Client: The target is a DsrE/DsrF-like family protein: MHYKVLFRIEKFNLIDKLKHKITNYKRYCEELGDTAEIEVVFAGDVVKYFESLENDFTDSGLDIALCHNALTGQNMPDINYKNIRTVRAGIGEIISRKAEGFIEYTIE

The starting antibody Fv is: VH: QVQLVQSGAEVKKPGASVKVSCKASGYTFTSKDMHWVRQAPGQGLEWMGYIELEDGDTKYNEKFRGKATMTSDTSASTAYMELSSLRSDDTAVYYCARDGEDDRVDGYWGQGTTVTVSS VL: DIVMTQSPSTLSASVGDRVTITCKASQDILSYLAWYQQKPGKAPKLLISDATTLQSGVPSRFSGSGSGTEFTLTISSLQPDDFATYFCQQDMSSPLTFGQGTKLEIK

Predicted structure:
């Protein structure tokens, strides 16, 4: 099977949990012979993690979407670099992807 | 109402092990993770780790890796924390505490379990 | 590990006083700070989360402020029930760490 999965994360302190969930999900798919298209939407103070572009998500093969309003809230500029893109609104991105068949999983 | 009820006080000799239980009620047991925190006599609070109750994954404070083992029994709505190779400096009150949203310890704590290790 | 340092270690005060307790983090923790109250023989009670969010059932005389590395718990008019030990705790990163505590005693 091929799945389309969107992980939503808002809190900085959930980054390690996000990484573990993605790693475990990729391993689960590999074991079953399934494939997944994975997007991560960062909407909240968690965007502060991208103050350094030398991080575990850069060049990760994941589609990384940072909410513009979240970046503004952290006094950060819009970021469009490699697999990392800024979206106008996190909720708009999530709704559009769900309309395309993405299944949302919220990291909380 | 959310309630966490822990097993009773234990007195152990050095080298033994102990398994503390934490029975949850008033919410869906697997919907929240469970933290363990210890407090030695007259001392501050020390985070030991948590268990993700949905899938059994654990995260330990490295200080307690190999000392503490966290498990659960979903059918009994009970979390467990086992301490091995007990020493006198393992004497403490051990608390379970429910995870809130965002990987935080919640306002719901067990009453504490006193473990005394003496020769 | 993020070190949380409270001051003072002991505070003597009278009913009706305004008291403040300070908590310093060894690195930026944004607003990922909680305040707990603990009385002898009891589990800690969560008072404040996210540096400033008062928990349900906690009297409004309690307030929290600060962000980054410095945080303050304030009790605006001390009541007899408030004599206890207070801990701050960061939940920015693992391991979660607590301050060493501030014992609030009756003068």
């Amino acid at each position: 099977m091929h799945y389309k999965v969107l992980f939503r994360i808002e809190k900085f302190n959930l980054i390690d949990k996000l990484k573990h969930k993605i790693t475990n999900y990729k391993r689960y798919c590999e074991e079953l012979g399934d494939t997944a298209e994975i997007e991560v939407v960062f909407a909240g103070d968690v965007v502060k993690y991208f103050e350094s572009l030398e991080n575990d998500f850069t060049d990760s093969g994941l589609d990384i979407a940072l909410c513009h309003n979240a970046l503004t809230g952290q006094n950060m500029p819009d970021i469009n670099y490699k697999n990392i893109r800024t979206v106008r609104a996190g909720i708009g991105e999530i709704i559009s992807r769900k309309a395309e068949g993405f299944i949302e999983y919220t990291i909380e | 109402q959310v309630q966490l009820v822990q097993s009773g006080a234990e007195v152990k000799k050095p080298g033994a092990s102990v398994k503390v239980s934490c029975k949850a009620s008033g919410y869906t047991f697997t919907s929240k993770d469970m933290h363990w925190v210890r407090q030695a006599p007259g001392q501050g609070l020390e985070w030991m780790g948590y268990i993700e109750l949905e899938d059994g994954d654990t995260k330990y404070n490295e200080k307690f890796r190999g000392k503490a083992t966290m498990t659960s029994d979903t059918s009994a709505s009970t979390a467990y924390m086992e301490l091995s190779s007990l020493r006198s400096d393992d004497t403490a009150v051990y608390y379970c505490a429910r995870d809130g949203e965002d990987d935080r310890v919640d306002g719901y704590w067990g009453q504490g379990t006193t473990v005394t290790v003496s020769s | 590990d993020i070190v949380m340092t409270q001051s003072p270690s002991t505070l003597s005060a009278s009913v009706g006083d305004r008291v403040t307790i300070t908590c310093k983090a060894s690195q930026d923790i944004l607003s990922y700070l909680a305040w707990y109250q603990q009385k002898p023989g009891k589990a800690p009670k969560l008072l404040i989360s996210d540096a400033t969010t008062l928990q349900s059932g906690v009297p409004s005389r309690f307030s929290g402020s600060g962000s980054g590395t410095e945080f303050t718990l304030t009790i605006s008019s001390l009541q007899p029930d408030d004599f206890a030990t207070y801990f701050c705790q960061q939940d920015m990163s693992s391991p979660l760490t607590f301050g060493q505590g501030t014992k609030l005693e009756i003068k």

Consultant: All structures and binding effects here are computed predictions, not measurements.

Client: How would you categorise the first trial, L:Tyr32Ser: affinity-enhancing, affinity-reducing or affinity-neutral?

Consultant: Strongly affinity-reducing, by prediction. H: and L: mark the antibody's heavy and light chains, each numbered sequentially; target residues have no prefix. In CDR-L1, L:Tyr32 lies against Lys11, Phe12, Asn13 and Asp45, and hydrogen-bonds to Asp45 and the Phe12 backbone. The serine variant cannot be placed reliably, plausibly because serine lacks the ring and its reach. The starting design remains the template, the best so far.

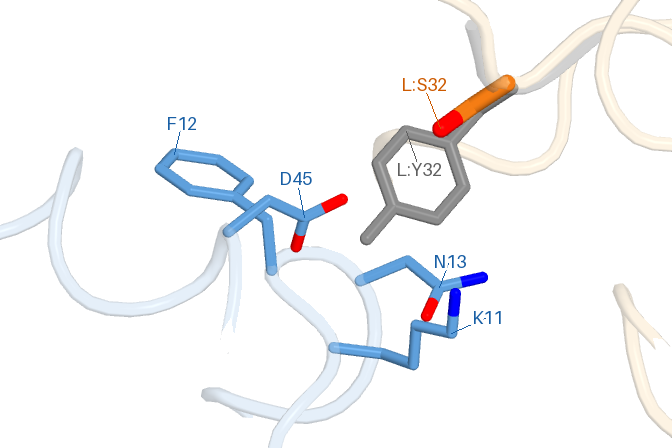
L:Tyr32Ser is overlaid on the earlier pose, with the old side chain gray, the new one orange and target Lys11, Phe12, Asn13 and Asp45 blue. Only one of the repeated predictions is pictured each time, with dashes for its possible hydrogen bonds; the text follows the consensus of the predictions, so the two can differ.

Client: How does H:Arg104Tyr + L:Asp28Gln + L:Leu30Asn fare against the template?

Consultant: About equally, as modelled. Tyrosine removes a positive charge beside Lys11, which gains a salt bridge to L:Asp50, and H:Glu54 reaches Tyr105. However, asparagine only grazes Phe12, where leucine rested against Phe12 and Lys48, and glutamine gives up a marginal Lys48 contact. H:Asp102 also loses its bond to Asn13, and L:Tyr32 its packing with Asp45. Gains and losses may cancel, and nothing is kept.

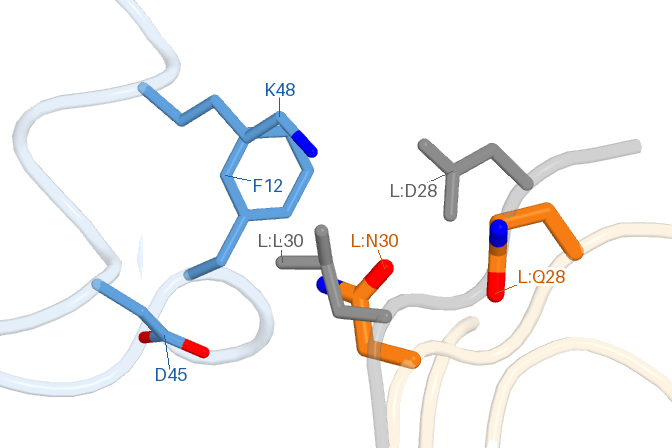
L:Leu30Asn and L:Asp28Gln are shown with target Phe12, Asp45 and Lys48.

Client: Would H:Asp102Leu + L:Leu30Asp tighten or loosen the grip on the target?

Consultant: Loosen it greatly, the prediction says. In the template, H:Asp102 of CDR-H3 touches Lys11 and makes a backbone hydrogen bond to Asn13. The variant has no dependable pose. Removing an acid beside Lys11 could hurt, as could putting one against nonpolar Phe12, but the two effects cannot be separated.

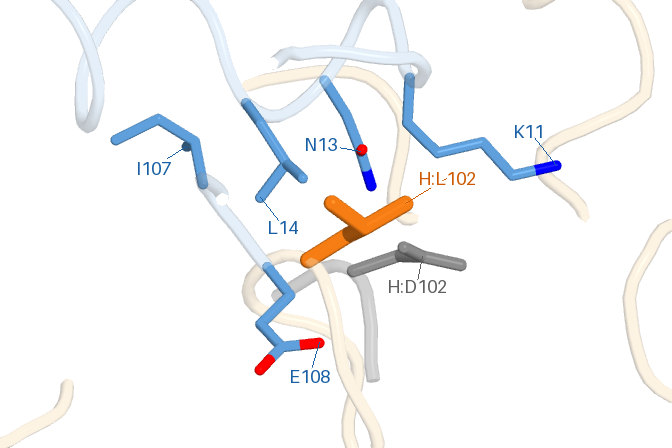
H:Asp102Leu is overlaid on the earlier pose near target Lys11, Asn13 and Leu14.

Client: Rate L:Leu30Trp + L:Tyr32Trp as a change to binding.

Consultant: Predicted to be very harmful. The variant's placement is too uncertain to show new contacts. Two bulky indoles may crowd the area around Phe12, and tryptophan lacks the hydroxyl that tyrosine can offer Asp45.

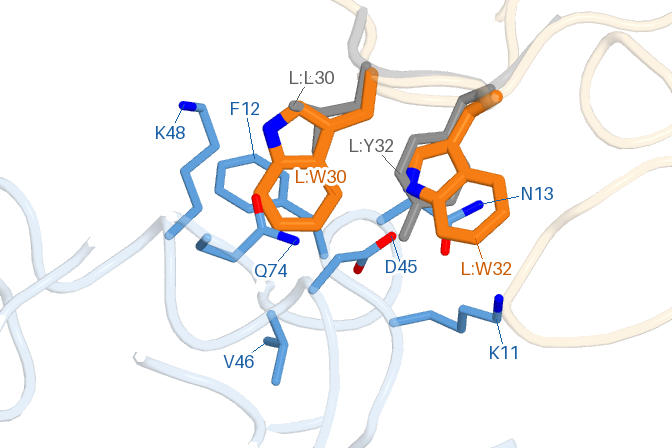
L:Leu30Trp + L:Tyr32Trp is overlaid on the earlier pose near target Phe12, Asp45 and Lys48.

Client: Which category does H:Asp102Met fall into?

Consultant: Affinity-neutral, as computed. Methionine keeps the Lys11 contact and the backbone bond to Asn13, and also leans on Leu14. The negative charge therefore seems dispensable here, yet the extra nonpolar contact brings no clear gain. The template stays.

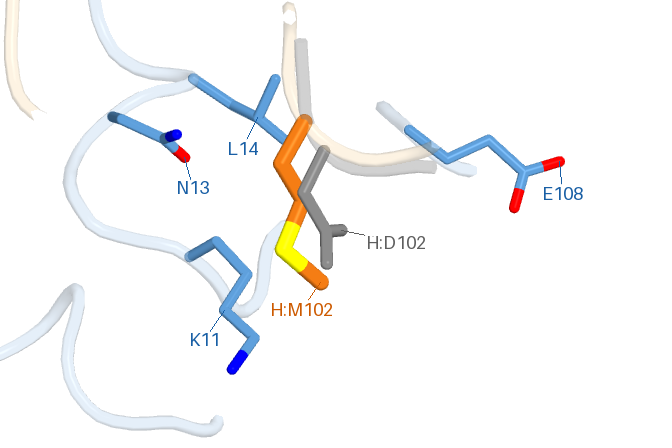
H:Asp102Met is shown with target Lys11, Asn13 and Leu14.

Client: How does H:Asp102Leu + L:Leu30Trp + L:Met92His compare with the template?

Consultant: It is predicted to fare far worse. With no trustworthy pose, contacts cannot explain why. Histidine replaces a flexible CDR-L3 methionine that lay against Phe12. Leucine at H:102 has now appeared in two poor variants, but never alone, so the cause remains open.

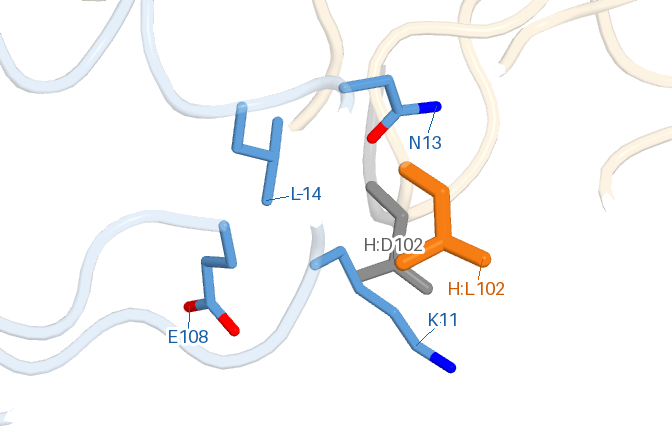
H:Asp102Leu is shown with target Lys11, Asn13 and Leu14.

Client: Would H:Lys59Val + H:Arg104Lys + L:Asp28Thr tighten or loosen the grip?

Consultant: Neither is expected. Valine trades a salt bridge with Asp16 for packing against His20, while H:Glu54 gains a bridge to Lys21, perhaps in compensation. H:Lys104 merely brushes Asn13, without the arginine's close approach to Lys11, and L:Thr28 makes no lasting contact. None is carried forward.

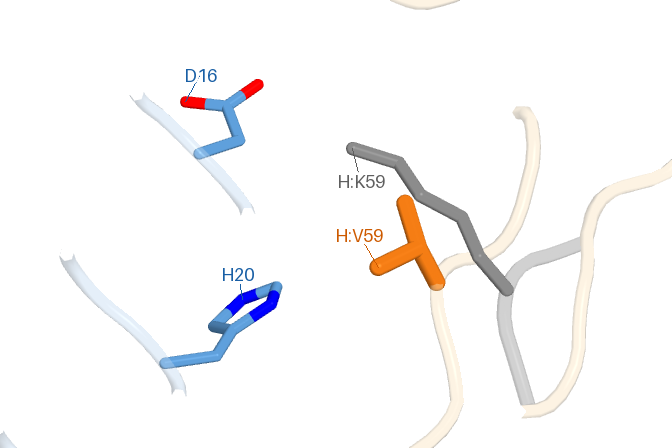
H:Lys59Val is shown with target Asp16 and His20.

Client: How would you rate L:Ser93Thr?

Consultant: Beneficial, by prediction, and it enters the template. This CDR-L3 serine had no stable contact, whereas threonine, with one more methyl group, just reaches Phe12. Across the interface, H:Glu54 gains a salt bridge to Lys21 and H:Asp55 a hydrogen bond to Asn24. With so light a local contact, the benefit may come from a small shift in how the antibody sits.

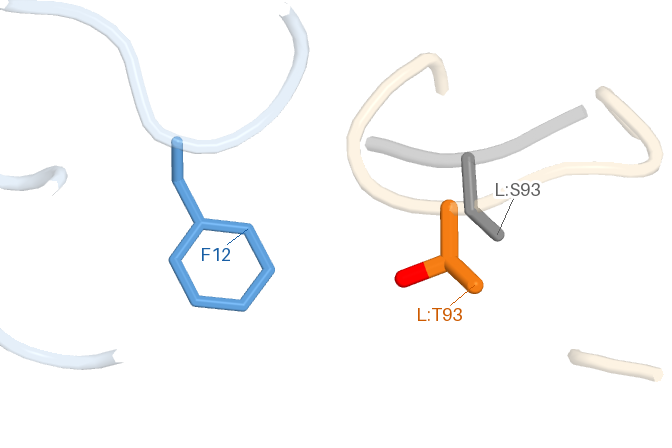
L:Ser93Thr is shown with target Phe12.

Client: Categorise the trial H:Asp33Tyr + H:Glu52Asp + H:Asp57Tyr.

Consultant: Affinity-enhancing in the model, so this becomes the template. In CDR-H2, the shorter H:Asp52 keeps the Lys21 salt bridge and adds a hydrogen bond to His20. H:Tyr57 lies against His20, where aspartate had bonded to Asn24. H:Asp55 also bonds to His20, losing its Lys21 bridge. In CDR-H1, H:Tyr33 replaces the bridge to Lys17 with packing, and H:Asp99 takes over that charge pairing. Surrounding His20 may be the gain, though this trial isolates no mutation.

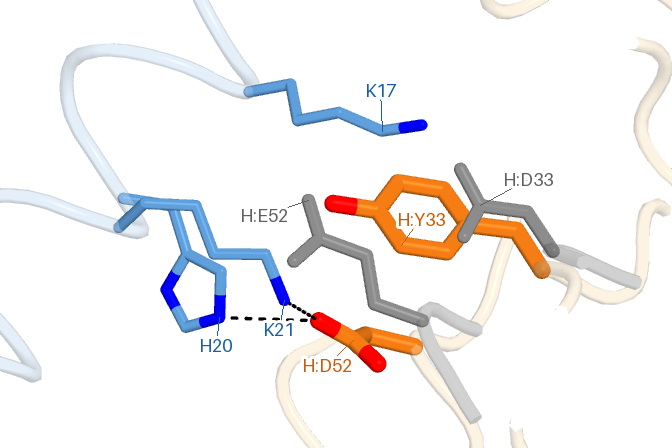
H:Glu52Asp and H:Asp33Tyr are shown with target Lys17, His20 and Lys21.

Client: How does H:Lys59Arg + L:Leu30Trp + L:Asp91Leu fare?

Consultant: Worse, as predicted. Arginine keeps the Asp16 salt bridge but not lysine's packing there, and L:Leu91 keeps the backbone bond to Asn13. Tryptophan adds Phe12 to the Asp45 and Lys48 contacts that L:Leu30 makes in this template, but L:Asp28 loses a bridge to Lys48. The larger ring may disturb that pairing, although the other mutations could contribute.

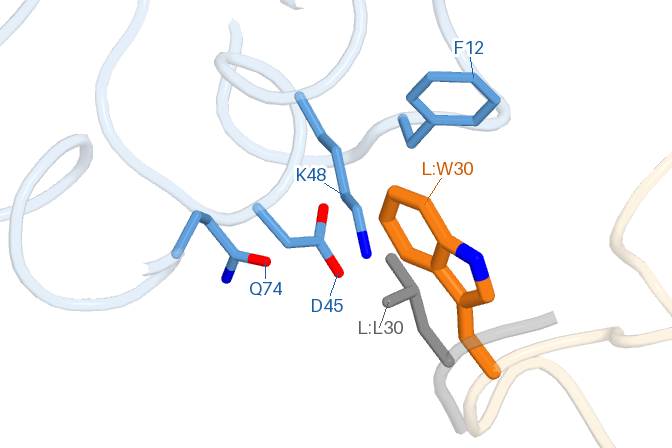
L:Leu30Trp is shown with target Phe12, Asp45 and Lys48.

Client: Would H:Tyr33Asp + L:Asp91Asn make the grip tighter or looser?

Consultant: Tighter, according to the prediction, and both are kept. The restored H:Asp33 takes the Lys17 salt bridge back from H:Asp99. L:Asn91 sheds a charge while preserving the backbone bond to Asn13. Bridges form from H:Asp55 to Lys21 and from L:Asp50 to Lys11, and H:Asp52 settles against His20, though H:Asp102 lets go of Lys11 and Asn13. Better pairing of the target's lysines is a plausible reason, arising from either mutation or both.

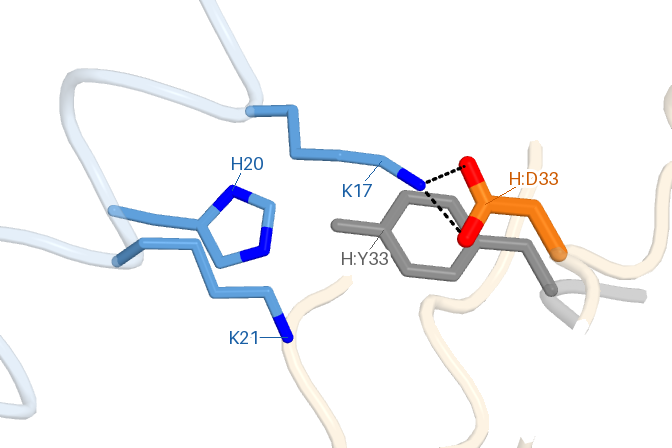
H:Tyr33Asp is shown with target Lys17, His20 and Lys21.

Client: Rate H:Tyr57Asp + H:Asp106Leu + L:Met92Phe.

Consultant: Very harmful, as computed. H:Asp57 hardly reaches His20, H:Asp52 loses its hold on that residue, and the bridge from H:Asp33 to Lys17 disappears. Phenylalanine meets Phe12 as methionine did, and neither residue at H:106 makes steady contact. H:Asp103 picks up Asn13 and Leu14, apparently too little to offset the losses along the helix.

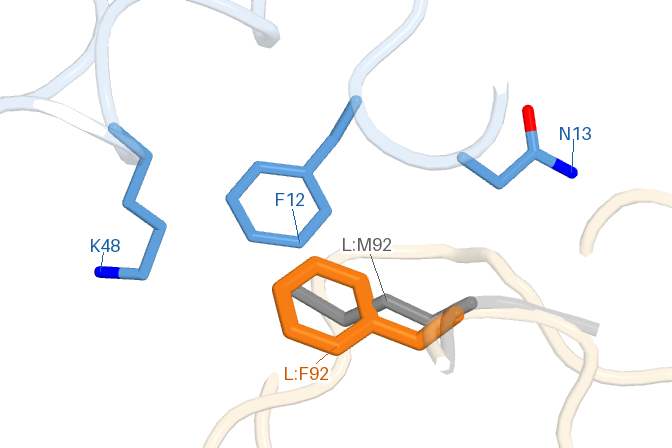
L:Met92Phe is shown with target Phe12, Asn13 and Lys48.

Client: How would you categorise H:Tyr57Asp alone?

Consultant: Affinity-reducing, by prediction. Aspartate still touches His20 and even adds a hydrogen bond to it. This suggests that tyrosine's broad aromatic surface is worth more here than a polar bond from a carboxylate, which is costly to strip of water. H:Tyr57 stays.

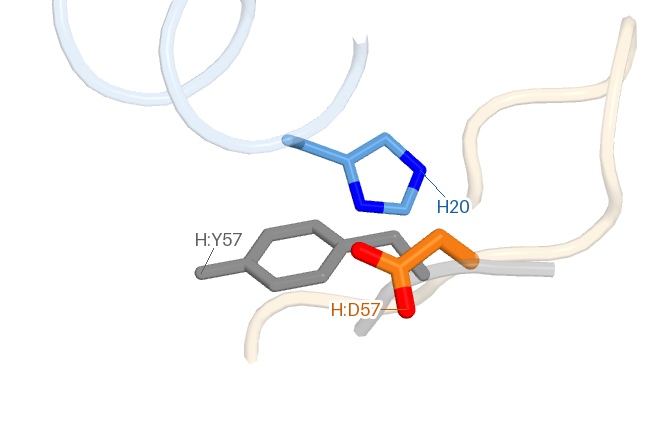
H:Tyr57Asp is shown with target His20.

Client: How does H:Asp33Asn + H:Asp103Tyr + L:Tyr32Glu do against the template?

Consultant: Far worse in the model. H:Asn33 and H:Tyr103 make no lasting contact, forfeiting salt bridges to Lys17 and Lys11 respectively. L:Glu32 pairs with Lys11 and bonds to Asn13, but loses the ring's packing and its bonds to Phe12 and Asp45. L:Asp28 gains some contact with Lys48. Any of the three mutations could contribute to the drop.

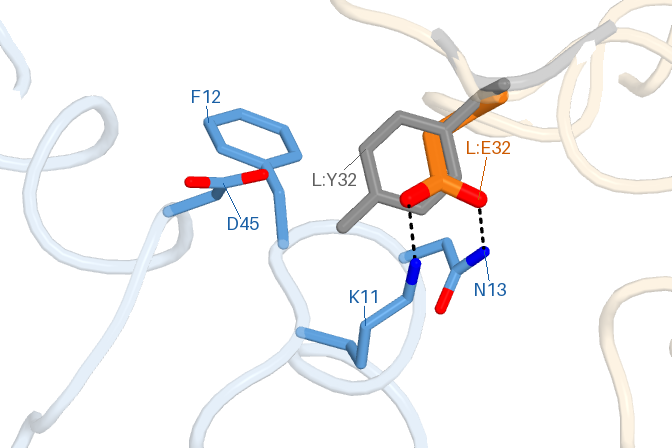
L:Tyr32Glu is shown with target Lys11, Phe12, Asn13 and Asp45.

Client: Would H:Tyr57Asp + L:Met92Pro tighten or loosen the grip?

Consultant: It is expected to loosen it greatly. H:Asp57 bonds to Asn24 and leaves His20, which H:Asp52 also loses, and the bridge from H:Lys59 to Asp16 breaks. Proline sits against Phe12 and Asn13, while L:Leu30 gains Phe12 and L:Ser94 bonds to Asp16. The fall exceeds that for H:Tyr57Asp alone, so proline probably adds harm, perhaps by constraining CDR-L3.

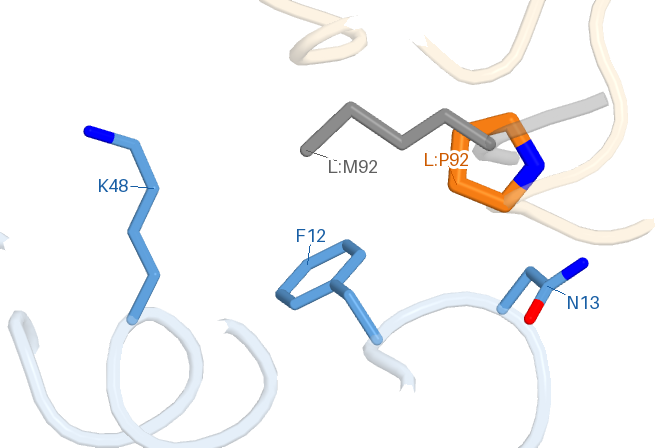
L:Met92Pro is shown with target Phe12, Asn13 and Lys48.

Client: Which design ranks highest overall?

Consultant: The one carrying H:Glu52Asp + H:Asp57Tyr + L:Asp91Asn + L:Ser93Thr. It is predicted to bind far better than the start, with moderate confidence in the interface. Its sequence is: VH: QVQLVQSGAEVKKPGASVKVSCKASGYTFTSKDMHWVRQAPGQGLEWMGYIDLEDGYTKYNEKFRGKATMTSDTSASTAYMELSSLRSDDTAVYYCARDGEDDRVDGYWGQGTTVTVSS VL: DIVMTQSPSTLSASVGDRVTITCKASQDILSYLAWYQQKPGKAPKLLISDATTLQSGVPSRFSGSGSGTEFTLTISSLQPDDFATYFCQQNMTSPLTFGQGTKLEIK

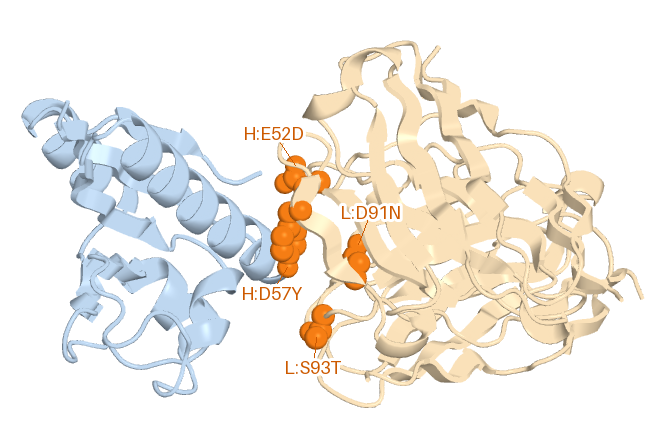
The final complex shows the target in pale blue and the binder in pale orange, with side chains that differ from the start as orange spheres.

Client: What does this target want from a binder?

Consultant: The predictions favor acids facing its lysines: H:Asp33 at Lys17; H:Asp52, H:Glu54 and H:Asp55 at Lys21; H:Asp103 and L:Asp50 at Lys11; and L:Asp28 at Lys48. H:Lys59 supplies the opposite charge for Asp16.

They also favor two tyrosines, the positions best supported by single mutations: L:Tyr32 among Lys11, Phe12, Asn13 and Asp45, and H:Tyr57 against His20. Around Phe12 and Lys48, they lean toward moderately sized side chains, namely L:Leu30, L:Met92 and L:Thr93. L:Asn91 holds Asn13 through a backbone bond that survived every residue tried there.

They argue against swapping either tyrosine for a small or acidic residue, even when a new polar bond appears. Tryptophan at L:30, leucine at H:102 and replacements for L:Met92 occurred only in poorer variants, though always with other mutations, so those warnings are less certain.